The target is a DUF6795 domain-containing protein from Microbulbifer, possibly a single domain of a longer chain. The binder is a small three-helix protein. Everything reported here, structures and outcomes alike, is computed rather than measured, so each effect is likely but unverified.

Target sequence: MSIFDTRNAFLFSPSKIKITQNGETFKNLKVIRRWEWKDGLEEDSSYTDEHGFVEFDGIRDPGISQILPIQFFVAQQLAIVINGDEEILWENAKMSPAKNSELDGQPLILNCDINEKEKTYRIGGSDLYTRCRWKTGEKI

Starting binder sequence, the first baseline: MSKRDQLPFFSGGNVLIRVAREKAKEDPDLDIEDFLLAELVEMFKEANPNIDLSEEEWKAAAREIVDRILAENQ

A model of the two together, with the target as the first chain:
Amino acid sequence: MSIFDTRNAFLFSPSKIKITQNGETFKNLKVIRRWEWKDGLEEDSSYTDEHGFVEFDGIRDPGISQILPIQFFVAQQLAIVINGDEEILWENAKMSPAKNSELDGQPLILNCDINEKEKTYRIGGSDLYTRCRWKTGEKI
Amino acid sequence: MSKRDQLPFFSGGNVLIRVAREKAKEDPDLDIEDFLLAELVEMFKEANPNIDLSEEEWKAAAREIVDRILAENQ
Repeated sequence: MSIFDTRNAFLFSPSKIKITQNGETFKNLKVIRRWEWKDGLEEDSSYTDEHGFVEFDGIRDPGISQILPIQFFVAQQLAIVINGDEEILWENAKMSPAKNSELDGQPLILNCDINEKEKTYRIGGSDLYTRCRWKTGEKI
Repeated sequence: MSKRDQLPFFSGGNVLIRVAREKAKEDPDLDIEDFLLAELVEMFKEANPNIDLSEEEWKAAAREIVDRILAENQ
């Protein structure tokens, strides 16, 4: 049984997100990040800069809760707000406390075109539903 | 269809229940609960490759999450 220190667990790994619309930079767009852990649903938000980027620091478990490694299940979401309406960019269940486990160890450097189709990926034991793309394909 | 009142309830379970419902279209005898349990066990095993548990231990660990998913998606 692996020793599990929840004080170093990431509920949501740090991310850098570029948002485009049909390939064009989307500035000043509100991006909402949400995560759901056994103590409830939490959120924060920020706006894309003049280059279409938003950065979120990692969310660590602030408590000292003891959990078995296989009870780690954190719902995650990234959403954008367009004309007062929310659209989903990312829905995931993080199945491991390790940093960057969402993309099997790759940093969350995401390219999200709001007109891109959502795809389902199975990565490192997690089901990810997203219109975002990342470095494996080197695509924007 | 991007209005606030039409956004799905956010939960990691939404992804899993969506997959289960699509599978049920292909197999009308599919038991959603059994599918979720089996799927979560496989997800946990894949996420924790260094943990050696019996099948029953894996199922027990996954059961709590399955129950939460089903309760949230009634």

In the starting model, the binder covers a site built largely from target strands. Its N-terminal loop places Phe10 over target Arg34, Trp35, Leu41 and Ala75. Helix 1 faces target Glu91 and Tyr129, helix 2 faces target Arg122, Met95 and Gly125, and helix 3 lies near target Ile70 and Phe73. The site therefore mixes greasy patches with charges of both signs.

The modeled complex suggests that Gly12Asp + Arg18Ala + Glu42Asp + Met43Leu, versus the baseline, loosens binding to the target. In the baseline, helix 1's Arg18 forms a salt bridge with target Glu91 and lies against Tyr129, while helix 2's Met43 covers target Met95, Gly125 and Ser126. Gly12 and Glu42 make only slight contact. The variant settles into no reliable placement, so its new contacts cannot be read. Losing the positive charge opposite Glu91 may contribute, but the replacements are not separated. The baseline stays.

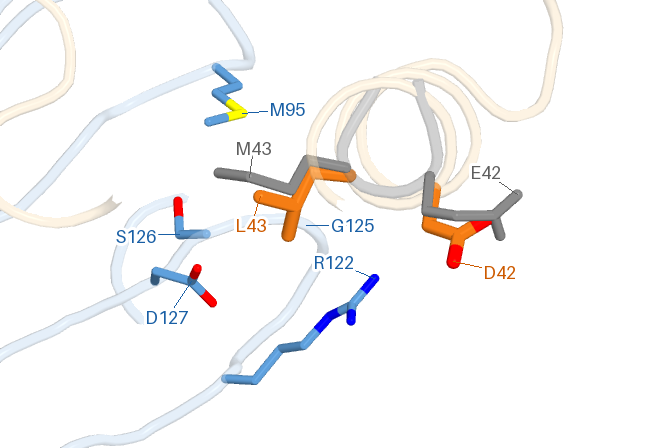
Close-up of Met43Leu and Glu42Asp, old side chains gray and new ones orange, with target Met95, Arg122, Gly125, Ser126 and Asp127 in blue. Dashes in these pictures mark polar contacts in a single prediction; only those that persist from model to model count as bonds in the text.

What the Arg18Lys + Phe44Met variant is predicted to do to binding, relative to the baseline, is improve it. Lys18 keeps the positive charge on helix 1 but holds no steady contact in the model, where Arg18 had paired with target Glu91. On helix 2, Phe44 touches target Ile70 and Met95; Met44 keeps only Ile70. Val15 also loses Glu91. The visible contacts shrink, so they do not explain the gain. Both replacements carry forward into the new baseline.

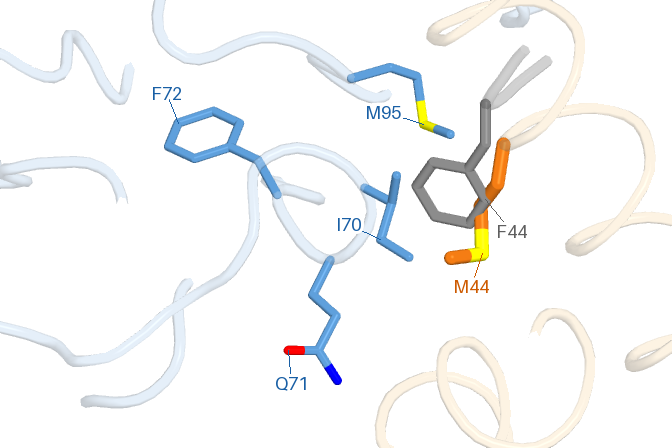
Close-up of Phe44Met, with target Ile70, Gln71, Phe72 and Met95.

If the binder takes on Val15Ala, its engagement with the target will likely be severely impaired. Val15 sits on helix 1 and rests against target Tyr129 in the baseline. With Ala15 the model finds no dependable pose, so nothing can be said about what the new side chain touches. As the only replacement, it owns the predicted loss, at least in this background. The likely reason is that alanine offers less hydrophobic surface to the tyrosine. The baseline is unchanged.

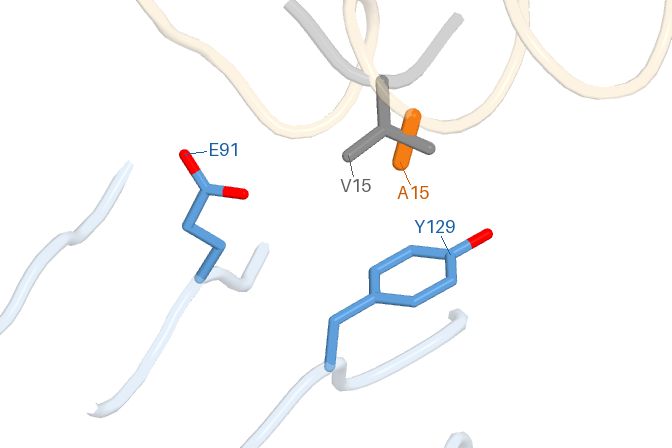
Close-up of Val15Ala, with target Glu91 and Tyr129.

The modeled complex suggests that Phe9Lys + Ala24Leu + Ala47Asn, versus the baseline, tightens binding to the target. Phe9, in the loop, gives up its packing on target Glu36 and Ala75, and Lys9 finds no steady partner. Residue 24 on helix 1 touches nothing before or after. On helix 2, Asn47 keeps Ala47's contact with target Met95 and adds a side-chain hydrogen bond to the backbone of Gly125. Nearby, Val15 gains Glu91 and Leu128, Leu16 gains Phe73, and Met44 loses Ile70. The polar Asn47 may help by meeting exposed backbone, though the three changes arrive together. All three join the baseline.

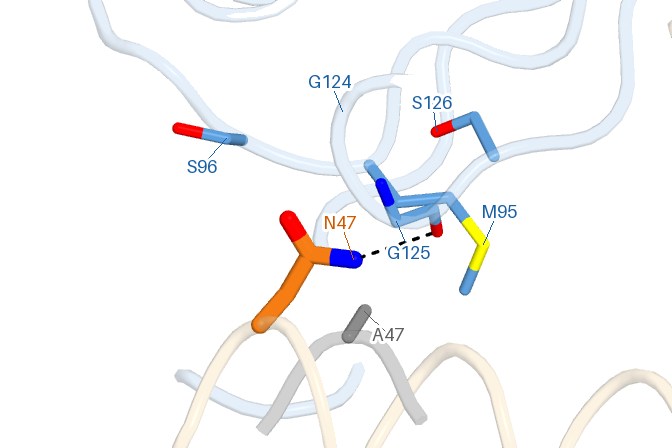
Close-up of Ala47Asn, with target Met95, Ser96, Gly124, Gly125 and Ser126.

What the Ser11Thr + Leu16Tyr variant is predicted to do to binding, relative to the baseline, is reduce it. Loop residue Ser11 only grazes target Glu36 and Ala75, and Thr11 has no steady contact. On helix 1, Leu16 lies on target Phe73; Tyr16 keeps that, reaches Ala93 and hydrogen-bonds to Ser126. Elsewhere Met44 regains Ile70, and Ile51 and Leu53 reach target Met1. The contacts look richer, so they do not account for the loss. Neither replacement is kept.

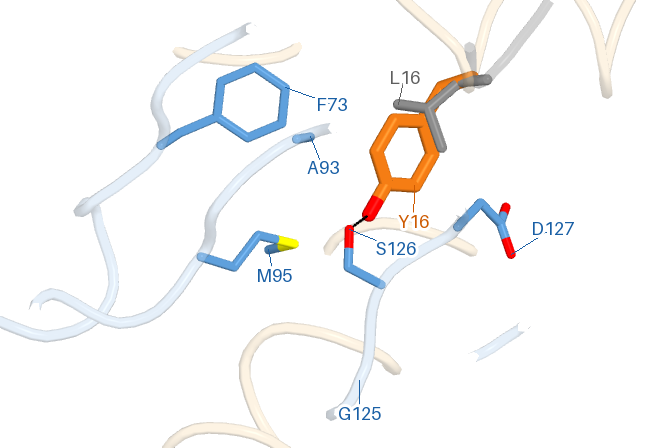
Close-up of Leu16Tyr, with target Phe73, Ala93, Met95, Gly125, Ser126 and Asp127.

If the binder takes on Glu42Ser + Arg68Lys, its engagement with the target will likely be enhanced. On helix 2, Glu42's salt bridge with target Arg122 becomes a hydrogen bond from Ser42, and neighboring Met43 loses its contact with Arg122. On helix 3, Arg68 had only brushed Lys38 and Phe73, whereas Lys68 forms salt bridges with target Glu36 and Asp39 and a side-chain hydrogen bond to the backbone of Lys38. A well-paired positive charge near those acids plausibly helps, but the two replacements are not tested apart. Both carry forward.

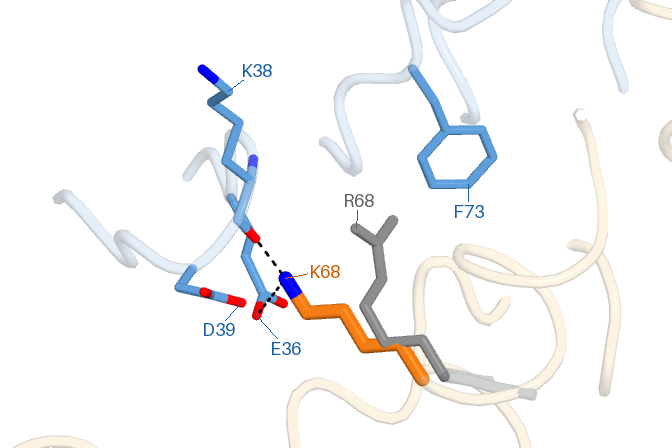
Close-up of Arg68Lys, with target Glu36, Lys38, Asp39 and Phe73.

The modeled complex suggests that Glu46Gln + Ile65Leu + Ile69Ser, versus the baseline, greatly loosens binding to the target. Glu46, on helix 2, bridges to target Arg122 and packs on Gly125. On helix 3, Ile65 covers target Phe73 and Ile69 just reaches it. The variant has no trustworthy pose to compare. Glutamine lacks the negative charge that pairs with Arg122, which may matter, but the set cannot be divided. The baseline stands.

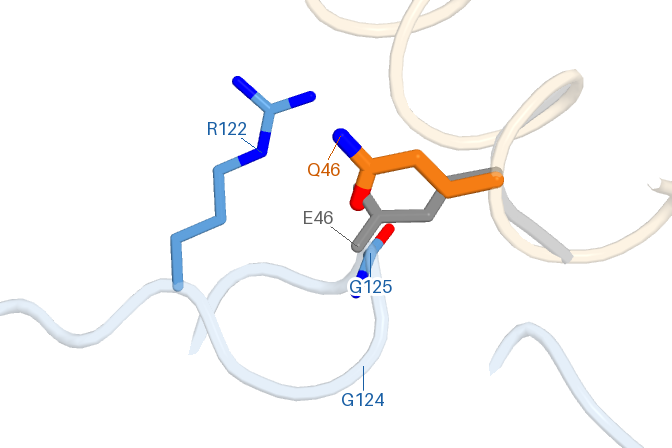
Close-up of Glu46Gln, with target Arg122, Gly124 and Gly125.

What the Glu46Asp + Glu72His variant is predicted to do to binding, relative to the baseline, is essentially nothing. Asp46 retains both the salt bridge with target Arg122 and the packing on Gly125, consistent with a negative charge being what this spot asks for. Near the end of helix 3, Glu72 faces the like charge of target Glu36; His72 removes that clash yet makes only slight contact. Met44 and the backbone of Ala61 lose their contacts with target Gln71. The pair is not carried forward.

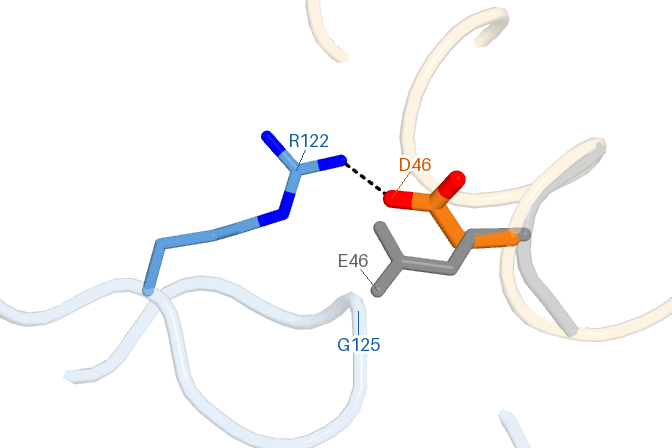
Close-up of Glu46Asp, with target Arg122 and Gly125.

If the binder takes on Gly12Ile + Lys18Arg + Glu64Ala + Ile65Leu, its engagement with the target will likely be enhanced. Gly12 barely meets target Ala75, while Ile12 packs on both Ala75 and Phe73. Arg18 repeats what Lys18 does in this baseline, a salt bridge with Glu91 and packing on Tyr129. Leu65 still covers Phe73, and residue 64 touches nothing either way. Ile51 trades Ile70 for Met1, Leu40 loses Met95, and Met44 loses Gln71. The added hydrophobic surface at position 12 is a reasonable but unisolated explanation. All four replacements enter the baseline.

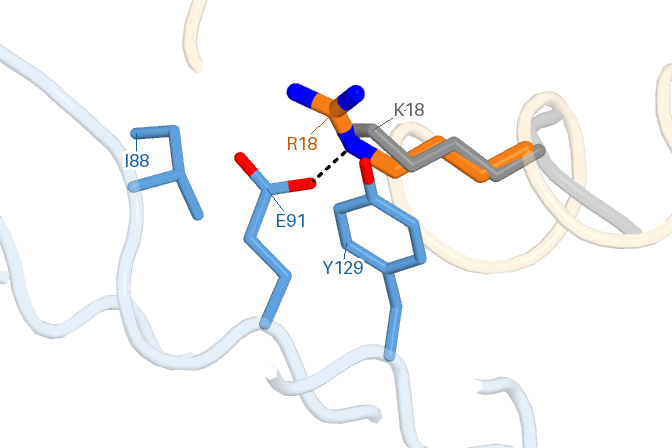
Close-up of Lys18Arg, with target Ile88, Glu91 and Tyr129.

The modeled complex suggests that Val15Glu + Glu22Pro + Ser42Lys, versus the baseline, greatly loosens binding to the target. Val15 now packs on target Glu91, Asn92, Ala93, Asp127, Leu128 and Tyr129. Glu22, also on helix 1, only skims Thr120, and Ser42 hydrogen-bonds to Arg122. No convincing pose emerges for the variant. Glu15 would bring a negative charge toward target Glu91 and Asp127, a plausible source of trouble, though the other changes may share the blame. The baseline is retained.

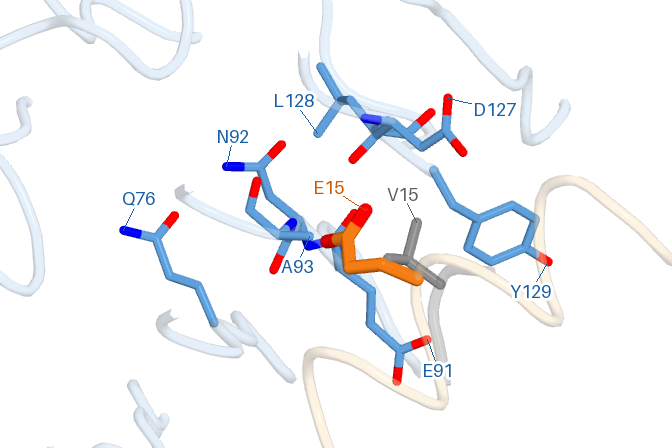
Close-up of Val15Glu, the variant laid onto the earlier design's pose, with target Gln76, Glu91, Asn92, Ala93, Asp127, Leu128 and Tyr129.

What the Val15Tyr + Arg18Lys + Glu46Thr variant is predicted to do to binding, relative to the baseline, is reduce it sharply. Tyr15 packs on target Phe73, Glu91, Asn92, Ala93 and Tyr129, and its side chain hydrogen-bonds to the backbone of Asp127. Lys18 bridges to Glu91 and Glu118. Thr46, however, keeps only packing on Gly124 and Gly125. The whole pose shifts: Val19 exchanges Thr120 and Asp127 for Tyr129, Glu39 leaves Asp127, and the backbone of Ile12 bonds to Glu36. Uncharged Thr46 cannot replace the salt bridge to Arg122, which may contribute. None of the three is kept.

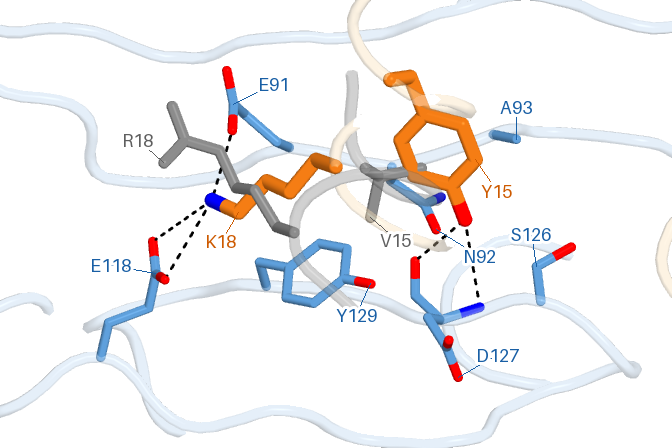
Close-up of Val15Tyr and Arg18Lys, with target Glu91, Asn92, Ala93, Glu118, Ser126, Asp127 and Tyr129.

If the binder takes on Ala61Leu, its engagement with the target will likely be severely impaired. Ala61, on helix 3, only just meets target Ile70, and Leu61 packs on it more fully. Leu16 gains Asp127, while Val15 loses Tyr129. The local contact improves, so it does not explain the result; the extra bulk may simply fit poorly here. This is a lone replacement, so the predicted loss is its own. The baseline keeps Ala61.

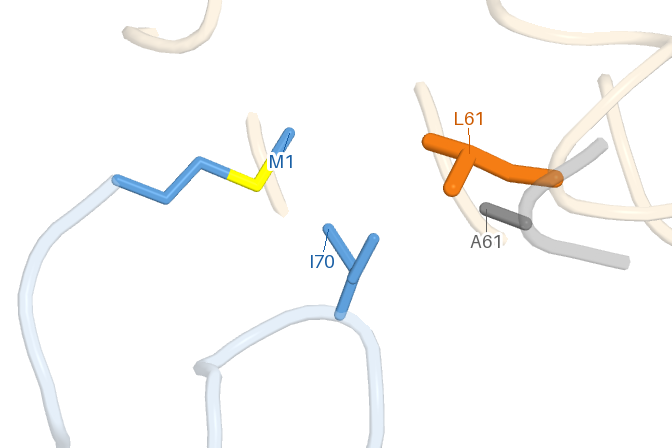
Close-up of Ala61Leu, with target Met1 and Ile70.

The modeled complex suggests that Phe10Asn + Leu53Tyr, versus the baseline, loosens binding to the target. Phe10 spreads over target Arg34, Trp35, Glu36, Leu41, Ala75, Gln76 and Gln77. Asn10 keeps Arg34, Leu41 and Ala75, adding a side-chain hydrogen bond to the backbone of Ala75. In the loop before helix 3, residue 53 moves from Met1 to Ile70. Ile12 gains Ala93, but Val15 loses Asn92 and Ala93, and Asn47 no longer packs on Gly125. Asparagine's smaller, polar side chain probably covers this patch less well, though Leu53Tyr may also matter. The baseline remains.

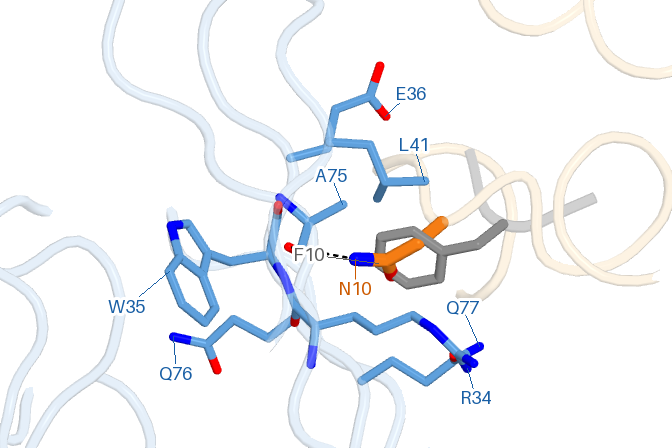
Close-up of Phe10Asn, with target Arg34, Trp35, Glu36, Leu41, Ala75, Gln76 and Gln77.

What the Glu46Lys variant is predicted to do to binding, relative to the baseline, is reduce it drastically. Glu46 bridges to target Arg122, packs on Gly125 and hydrogen-bonds through its side chain to that glycine's backbone. The model offers no firm pose with Lys46. A positive charge facing Arg122 should repel where the old one attracted, and here no other replacement clouds the reading. Glu46 stays in the baseline.

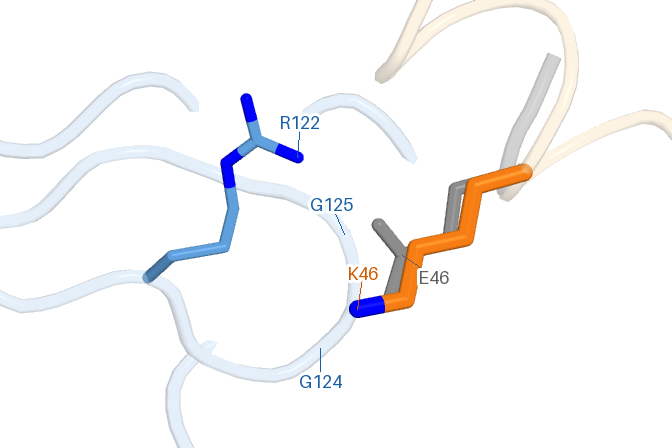
Close-up of Glu46Lys, the variant laid onto the earlier design's pose, with target Arg122, Gly124 and Gly125.

If the binder takes on Arg4Gln + Phe10Tyr + Glu22Ile, its engagement with the target will likely be preserved. Tyr10 still packs on target Arg34, Glu36, Leu41 and Gln77, and its side chain hydrogen-bonds to the backbone of Ala75, while contact with Trp35 and Gln76 goes. Residue 4 touches nothing before or after, and residue 22 only grazes Thr120 in both forms. Keeping an aromatic ring at position 10 may be what preserves the fit. With no predicted gain, the baseline is unchanged.

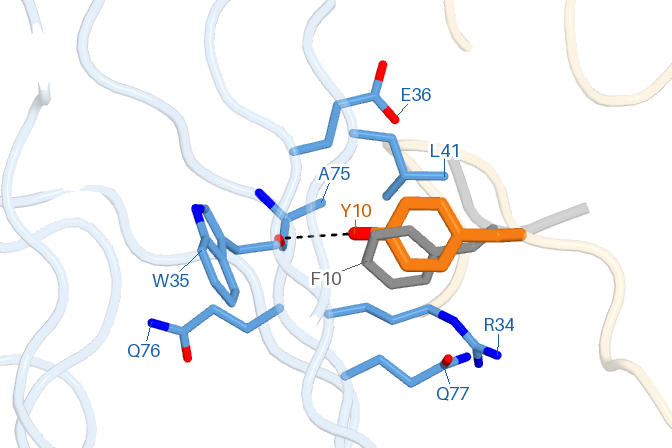
Close-up of Phe10Tyr, with target Arg34, Trp35, Glu36, Leu41, Ala75, Gln76 and Gln77.

The modeled complex suggests that Val15Ala, versus the baseline, tightens binding to the target. This is the replacement met earlier, now in a changed background. Val15's broad contact narrows to target Asn92 and Asp127 with Ala15. Around it, Leu40 regains Met95, Ile51 regains Ile70, and the backbone of Ser42 hydrogen-bonds to Arg122; Phe10 loses Gln76 and Ile12 loses Phe73. The smaller side chain may let its neighbors settle better, but the contacts do not establish why the outcome reverses. Ala15 joins the baseline.

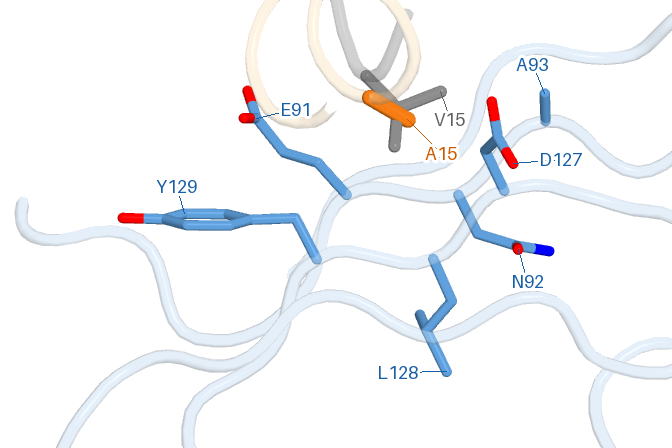
Close-up of Val15Ala, with target Glu91, Asn92, Ala93, Asp127, Leu128 and Tyr129.

What the Ser42Glu + Met44Ala + Asn50Asp variant is predicted to do to binding, relative to the baseline, is reduce it. Glu42 forms a salt bridge with target Arg122 in place of Ser42's hydrogen bonds. Ala44 packs on Ile70, which Met44 had only grazed along with Met95. Residue 50, in a loop, has no steady contact either way. Ile12 gains Phe73, but Asn48, Ile51 and Trp58 all lose Ile70. That thinner cover over Ile70 may outweigh the new salt bridge, though the replacements are not separated. None is adopted.

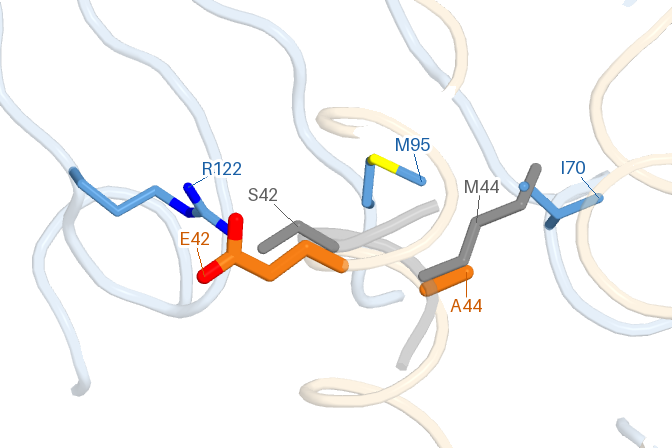
Close-up of Ser42Glu and Met44Ala, with target Ile70, Met95 and Arg122.

The best design overall is therefore the baseline that gained Ala15 in the later Val15Ala variant, and it is predicted to bind far better than the starting binder.

Best binder sequence: MSKRDQLPKFSIGNALIRVAREKLKEDPDLDIEDFLLAELVSMMKENNPNIDLSEEEWKAAARALVDKILAENQ

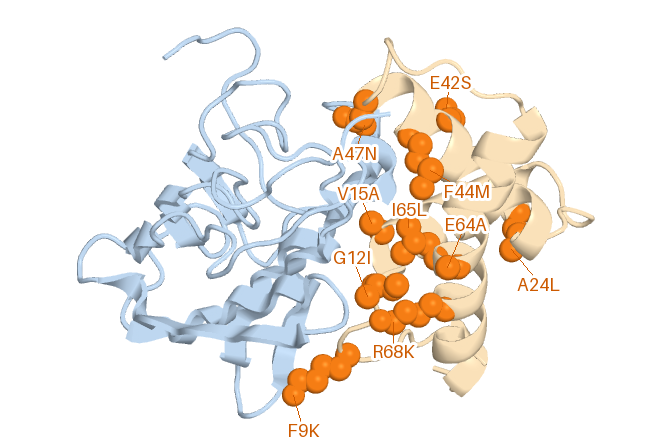
The whole final complex, target pale blue and binder pale orange, with side chains that differ from the start shown as orange spheres.

Taken together, the predictions favor a binder that matches this target's charges and covers its greasy patches without crowding them. The clearest demand is at position 46, opposite target Arg122: an acidic side chain. Aspartate is tolerated alongside Glu72His, lysine alone is strongly disfavored, and the sets containing glutamine or threonine also fare badly. Glu39 offers Arg122 a second acidic partner, though it is never varied. At position 18, a positive charge suits target Glu91, and arginine and lysine both appear in improved designs. Lys68 plausibly does similar work beside Glu36 and Asp39.

Position 10 appears to want an aromatic ring over the patch around Arg34 and Leu41, since tyrosine is tolerated and asparagine comes with a loss. Hydrophobic side chains at 12, 40, 43, 51, 58 and 65 cover Phe73, Met95, Ile70 and their surroundings, with leucine acceptable at 65. Small polar residues at 42 and 47 fit beside Arg122 and Gly125, though their benefit is never isolated. Position 61 should stay small. Position 15 depends on its surroundings: alanine is harmful in an early background and helpful in a later one, so it is worth retesting whenever its neighbors change. Above all, the predictions advise against placing positive charge against Arg122, and they suggest caution with negative charge near Glu91 and Asp127. An added contact alone is not a reliable sign of a better binder.